# Substitutions in a nanobody directed at a branched-chain amino acid binding protein

The target is a branched-chain amino acid ABC transporter substrate-binding protein from Bacillota, with the sequence: MSIIETNKIDAMGISKDEEGLILMLADHLDWKNEPEHLTLLQDKINAYLGFIESNQHSDTYPNIVFEYYVIDVRFKYKATENCLKFFEAINTQLREFNIQVVKSED

The starting binder is a nanobody (VHH) of 116 residues: EVQLVESGGGLVQPGRSLTLSCAASGFTFDNPAMGWYRQAPGKQRELVAAIFNGKTKYADSVKGRFTISRDNAKNSIYLQMNSLRPEDTALYYCAAFGLSRIQRYWGQGTQVTVSS

The site spans two helical stretches of the target, one bearing Leu49, Ile52 and Glu53, the other Ile90, Gln93, Leu94 and Arg95. Loops add Asn55, Glu67, Glu96 and Phe97, and strands add Tyr69 and Ile99. The nanobody meets this mixture of hydrophobic and polar side chains with its three complementarity-determining regions (CDRs) and part of its framework. Numbering is sequential along each chain and follows no antibody scheme.

All complexes described here are computed models, and each outcome is a prediction drawn from them rather than a measurement. Each design is compared with the template, meaning the best design up to that point.

## 1. p.Phe29Met

In the starting template, CDR1 residue Phe29 rests against target Glu53. Methionine leaves predicted affinity essentially unchanged. It still touches Glu53, although a few contacts elsewhere lapse, including a hydrogen bond from binder Asn31. The aromatic ring appears dispensable, but the substitution is not carried forward.

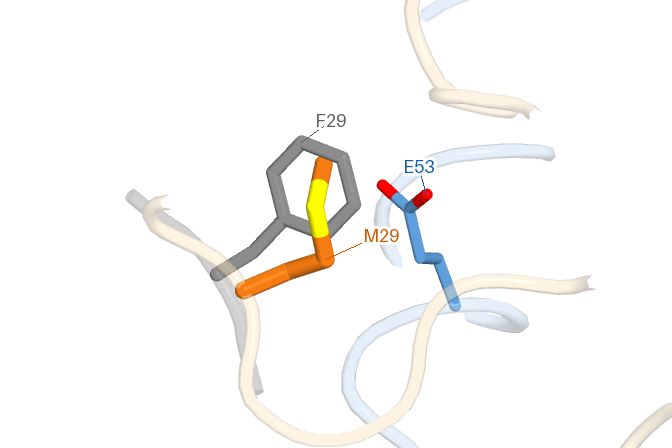
Substitution p.Phe29Met beside target Glu53, with the old side chain in gray, the new one in orange and the target in blue. The close-ups each come from a single predicted structure, whose polar contacts are dashed; the text counts only contacts that most of the models share.

## 2. p.Leu99His

Leu99 of CDR3 lies against target Leu49, Glu53 and Ile99, and its backbone hydrogen-bonds to Glu53. With histidine here, the design is predicted to bind far worse. No reliable pose emerges, so the reason must be inferred: a polar ring probably suits this largely aliphatic patch poorly. The template keeps leucine.

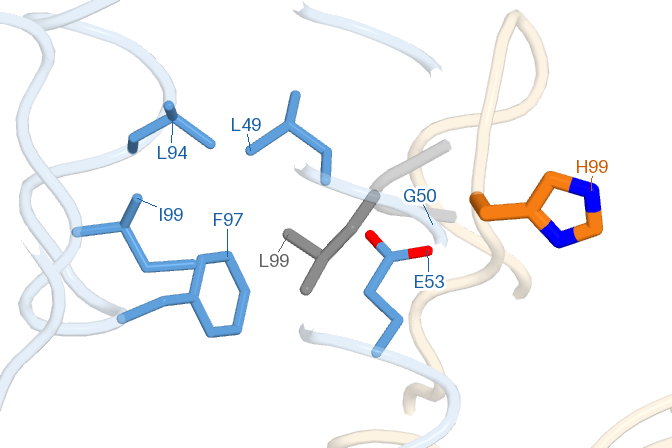
Substitution p.Leu99His among target Leu49, Glu53, Leu94, Phe97 and Ile99.

## 3. p.Ala33Met

The methyl group of Ala33, in CDR1, touches target Phe97. Predicted affinity falls when methionine replaces it. The binder cannot be placed with confidence, perhaps because a long side chain has too little room against the target ring, and alanine stays.

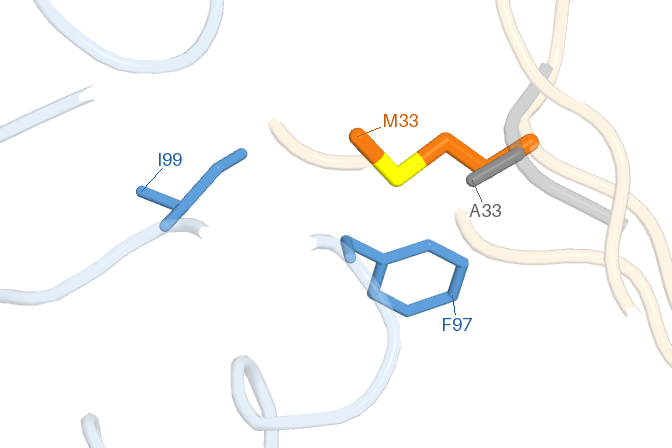
Substitution p.Ala33Met near target Phe97 and Ile99.

## 4. p.Ser100Asp

Ser100 in CDR3 only grazes target Asn46, Leu49, Gly50 and Glu53. Aspartate is predicted to be damaging and is not adopted. Its contacts are uncertain, but a carboxylate so close to Glu53 would plausibly be repelled.

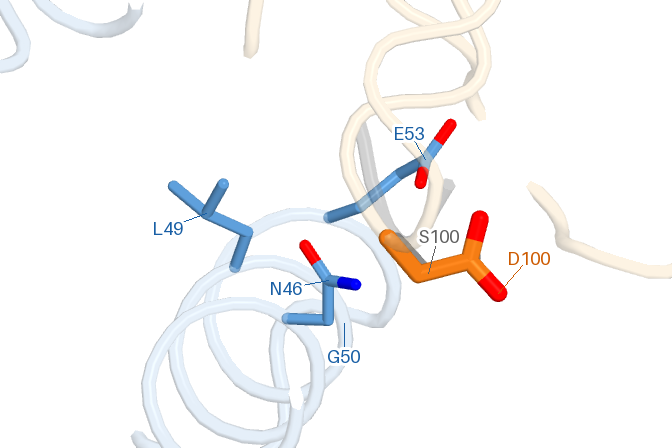
Substitution p.Ser100Asp with target Asn46, Leu49, Gly50 and Glu53.

## 5. p.Ala33Tyr

Tyrosine now replaces binder Ala33, the small neighbor of target Phe97. This design is predicted to bind worse than the template and yields no dependable pose. Aromatic rings can stack, yet both a rigid ring and a flexible methionine do poorly here, which suggests that size is the limitation.

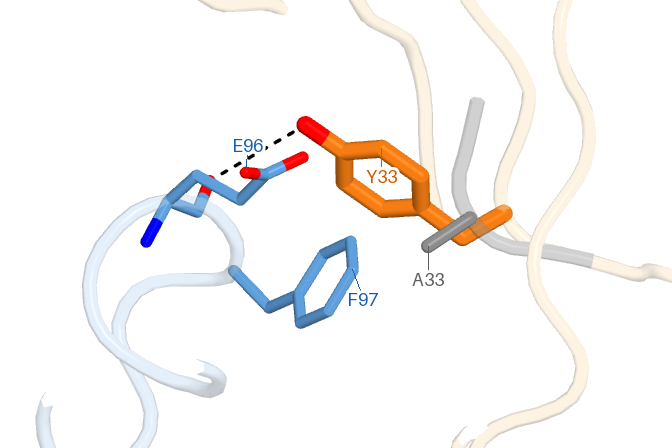
Substitution p.Ala33Tyr beside target Glu96 and Phe97.

## 6. p.Ile102Tyr

Ile102 of CDR3 bridges the target's helical stretches, touching Leu49, Ile90 and Gln93. Predicted binding is weaker with tyrosine, so the template stands. The modeled arrangement is uncertain; the long ring and its hydroxyl may be hard to accommodate between the helices.

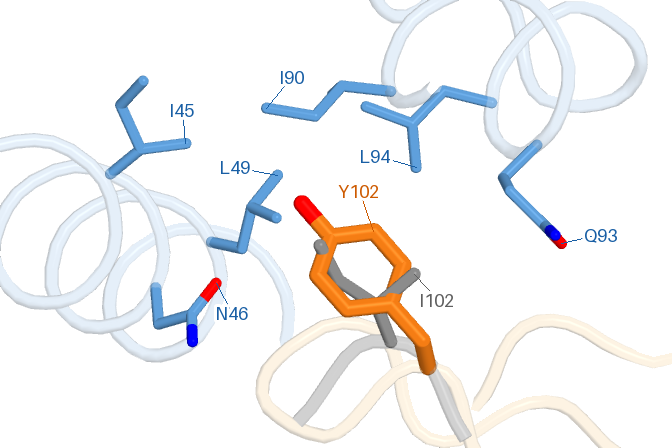
Substitution p.Ile102Tyr among target Leu49, Ile90, Gln93 and Leu94.

## 7. p.Phe97Leu

The binder's own Phe97, in CDR3, contacts target Leu94 and Phe97. On its replacement by leucine, predicted affinity rises sharply, and this design becomes the template.

Leucine keeps only the contact with target Phe97. Elsewhere, binder Phe52 gains packing against target Tyr69 and Ile99, as does binder Asn31 against Glu53, while binder Lys57 loses its hydrogen bond to the Arg95 backbone. The smaller side chain may allow the neighboring loops to settle closer to the target.

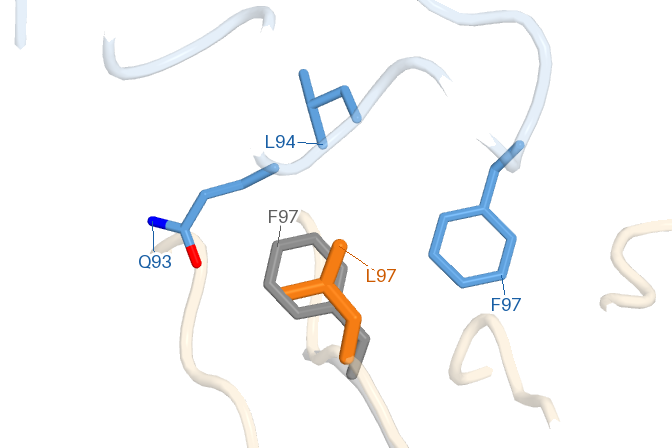
Substitution p.Phe97Leu facing target Gln93, Leu94 and Phe97.

## 8. p.Ile102Leu

Binder Ile102, which meets target Leu49, Ile90 and Gln93, is exchanged for its isomer leucine. The design is predicted to bind better and takes over as the template. Leu102 reaches Leu49, Ile90 and now Leu94, and the bond from binder Lys57 to the Arg95 backbone returns. Given the result with tyrosine, this position seems to favor a medium aliphatic side chain, preferably one that branches farther from the backbone.

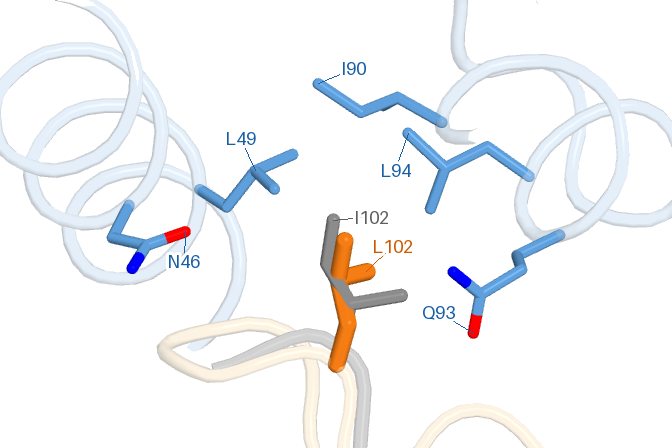
Substitution p.Ile102Leu with target Leu49, Ile90, Gln93 and Leu94.

## 9. p.Lys57Tyr

Lys57 of CDR2 hydrogen-bonds to the backbone of target Arg95 and lies along Glu96. Tyrosine makes predicted binding much weaker, and lysine is retained. Without a trustworthy pose the cause is open, but removing a positive charge beside Glu96 and adding a stiff ring could both contribute.

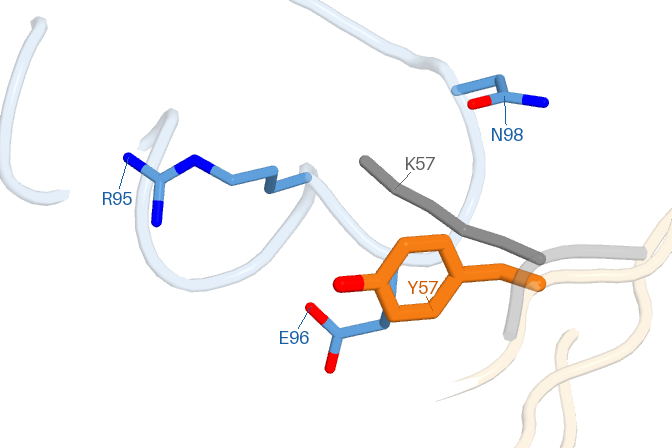
Substitution p.Lys57Tyr near target Arg95, Glu96 and Asn98.

## 10. p.Arg104Ile

In CDR3, Arg104 forms a salt bridge with target Glu96 and a hydrogen bond to the Gln93 backbone. The isoleucine design is inferior by the score and is set aside. Ile104 makes no lasting contact with the target, and binder Ala50 loses touch with Glu96. A new backbone hydrogen bond between binder Leu102 and Gln93 apparently cannot make up for arginine's reach and charge.

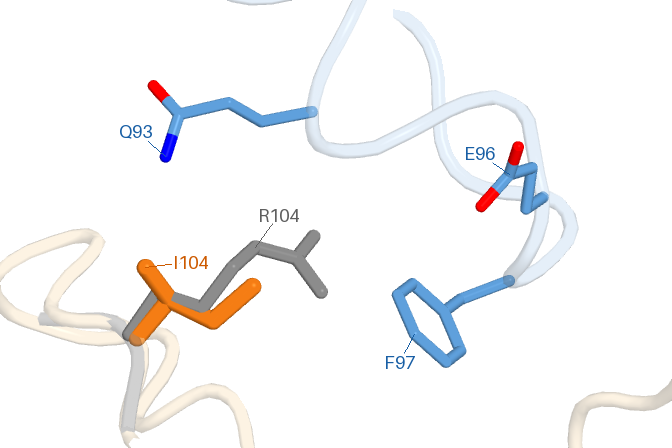
Substitution p.Arg104Ile beside target Gln93, Glu96 and Phe97.

## 11. p.Phe52Leu

Leucine replaces Phe52, whose ring extends from CDR2 to target Ile52, Tyr69, Phe97 and Ile99. Predicted affinity falls, leaving the template unchanged. Leucine holds on to Phe97 and Ile99 but not Ile52 or Tyr69, and the contacts of binder Asn53 rearrange. The broad aromatic face is probably needed to span this patch.

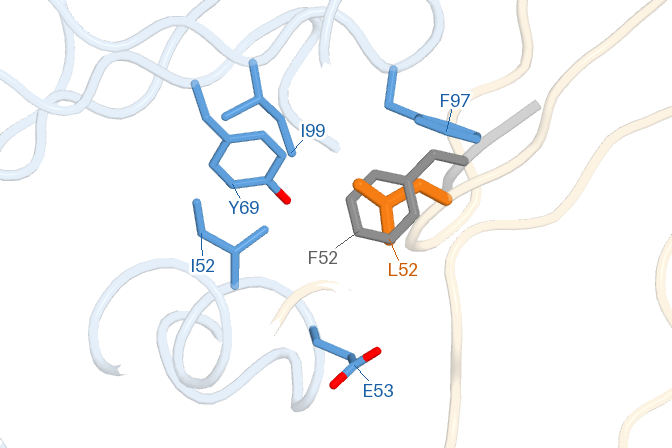
Substitution p.Phe52Leu among target Ile52, Tyr69, Phe97 and Ile99.

## 12. p.Asn31Ser

Asn31 in CDR1 touches target Glu53 and hydrogen-bonds to its backbone. Serine is predicted to be tolerated, with no clear gain, so the template remains. Ser31 has no persistent target contact, and a hydrogen bond from binder Asn53 to target Asn55 also disappears. These interactions seem to contribute little, perhaps because water can replace them.

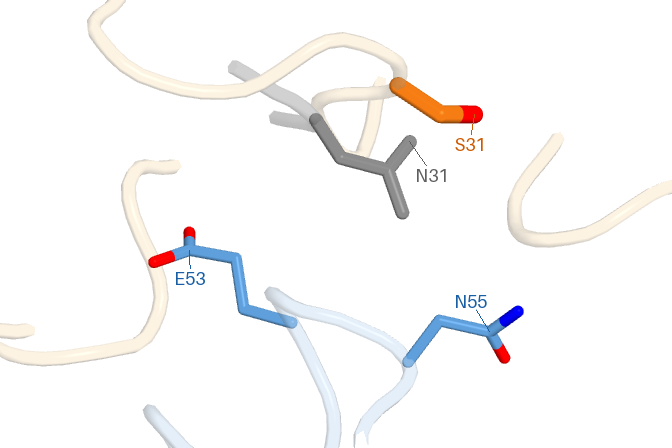
Substitution p.Asn31Ser near target Glu53 and Asn55.

## 13. p.Asn31Lys

The same binder Asn31, bonded to the backbone of target Glu53, becomes lysine. Predicted binding is about level with the template, which is kept. Despite its complementary charge, lysine forms no stable contact with Glu53, and binder Asn53 again loses its bond to Asn55. The position is likely peripheral.

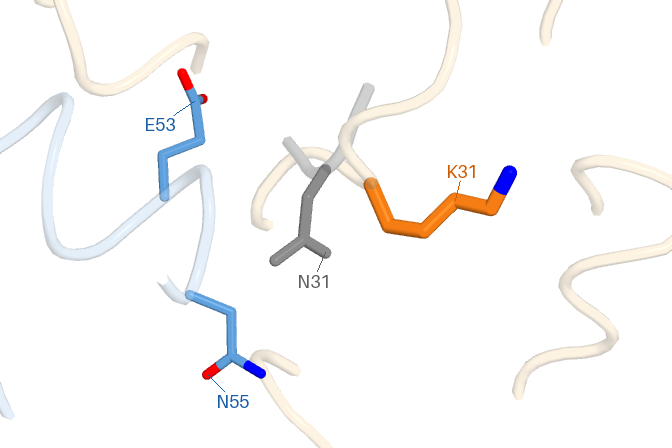
Substitution p.Asn31Lys with target Glu53 and Asn55.

## 14. p.Gly98Ile

Gly98 of CDR3 makes only glancing contact with target Glu53. Isoleucine is predicted to be advantageous and enters the template. It too scarcely reaches Glu53, so its own contacts do not explain the gain. Binder Ser100 acquires a hydrogen bond to Glu53, while binder Asn31 loses its packing there and binder Asn53 its bond to Asn55. Replacing flexible glycine with a branched residue may steady the loop in a useful shape.

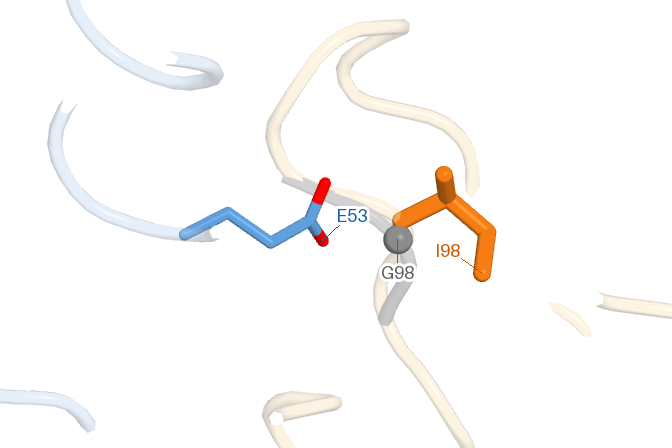
Substitution p.Gly98Ile beside target Glu53.

## 15. p.Asn53Ser

Asn53 in CDR2 hydrogen-bonds to target Tyr69. With serine, predicted affinity hardly moves, and the template keeps asparagine. Ser53 also bonds to Tyr69, suggesting that either small polar residue can fill this role.

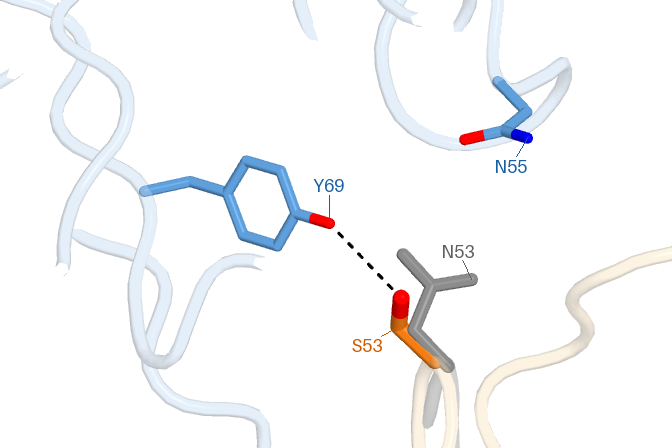
Substitution p.Asn53Ser near target Asn55 and Tyr69.

## 16. p.Lys55Ala

Lys55 of CDR2 leans on target Glu67 and forms a salt bridge with it. The alanine design is predicted to bind about as well as the template and does not displace it. Ala55 still touches Glu67, and binder Asn53 regains its bond to Asn55. The lost salt bridge may be worth little, as is common for exposed ion pairs, or the regained bond may offset it.

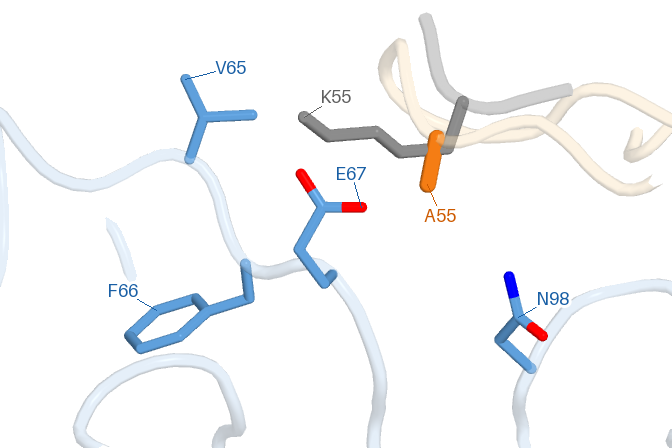
Substitution p.Lys55Ala with target Val65, Phe66, Glu67 and Asn98.

## The resulting interface

The best design combines p.Phe97Leu, p.Gly98Ile and p.Ile102Leu, all in CDR3. It is predicted to bind far better than the starting nanobody, and its interface is modeled with confidence.

Its sequence is: EVQLVESGGGLVQPGRSLTLSCAASGFTFDNPAMGWYRQAPGKQRELVAAIFNGKTKYADSVKGRFTISRDNAKNSIYLQMNSLRPEDTALYYCAALILSRLQRYWGQGTQVTVSS

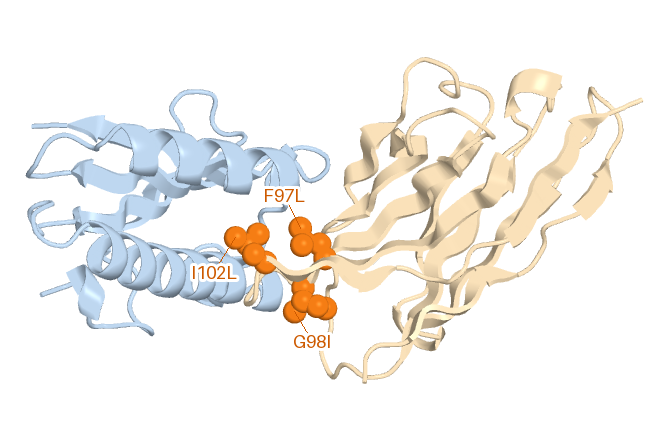
The whole final complex, with the target in pale blue, the binder in pale orange and the side chains that differ from the start as orange spheres.

The predictions favor a closely fitted hydrophobic center. In CDR3, this means leucine at position 97 against target Phe97, at 99 against Leu49 and Ile99, and at 102 between the helices. Isoleucine is preferred to glycine at 98, possibly for the shape it gives the loop. Size preferences are local: binder position 52 does better with phenylalanine than leucine, the reverse of position 97, while position 33 does best with alanine among the residues tried.

Around this center, the predictions favor keeping binder Lys57 and Arg104 near target Glu96, which also receives a hydrogen bond from the untested framework residue Tyr37. A small, neutral serine at binder position 100 suits target Glu53. Binder positions 29, 31, 53 and 55 accept the substitutions tried. The changes to avoid, on these predictions, are added bulk at 33, aromatic rings at 97 or 102, histidine at 99, a negative charge at 100, and loss of the basic side chains at 57 and 104.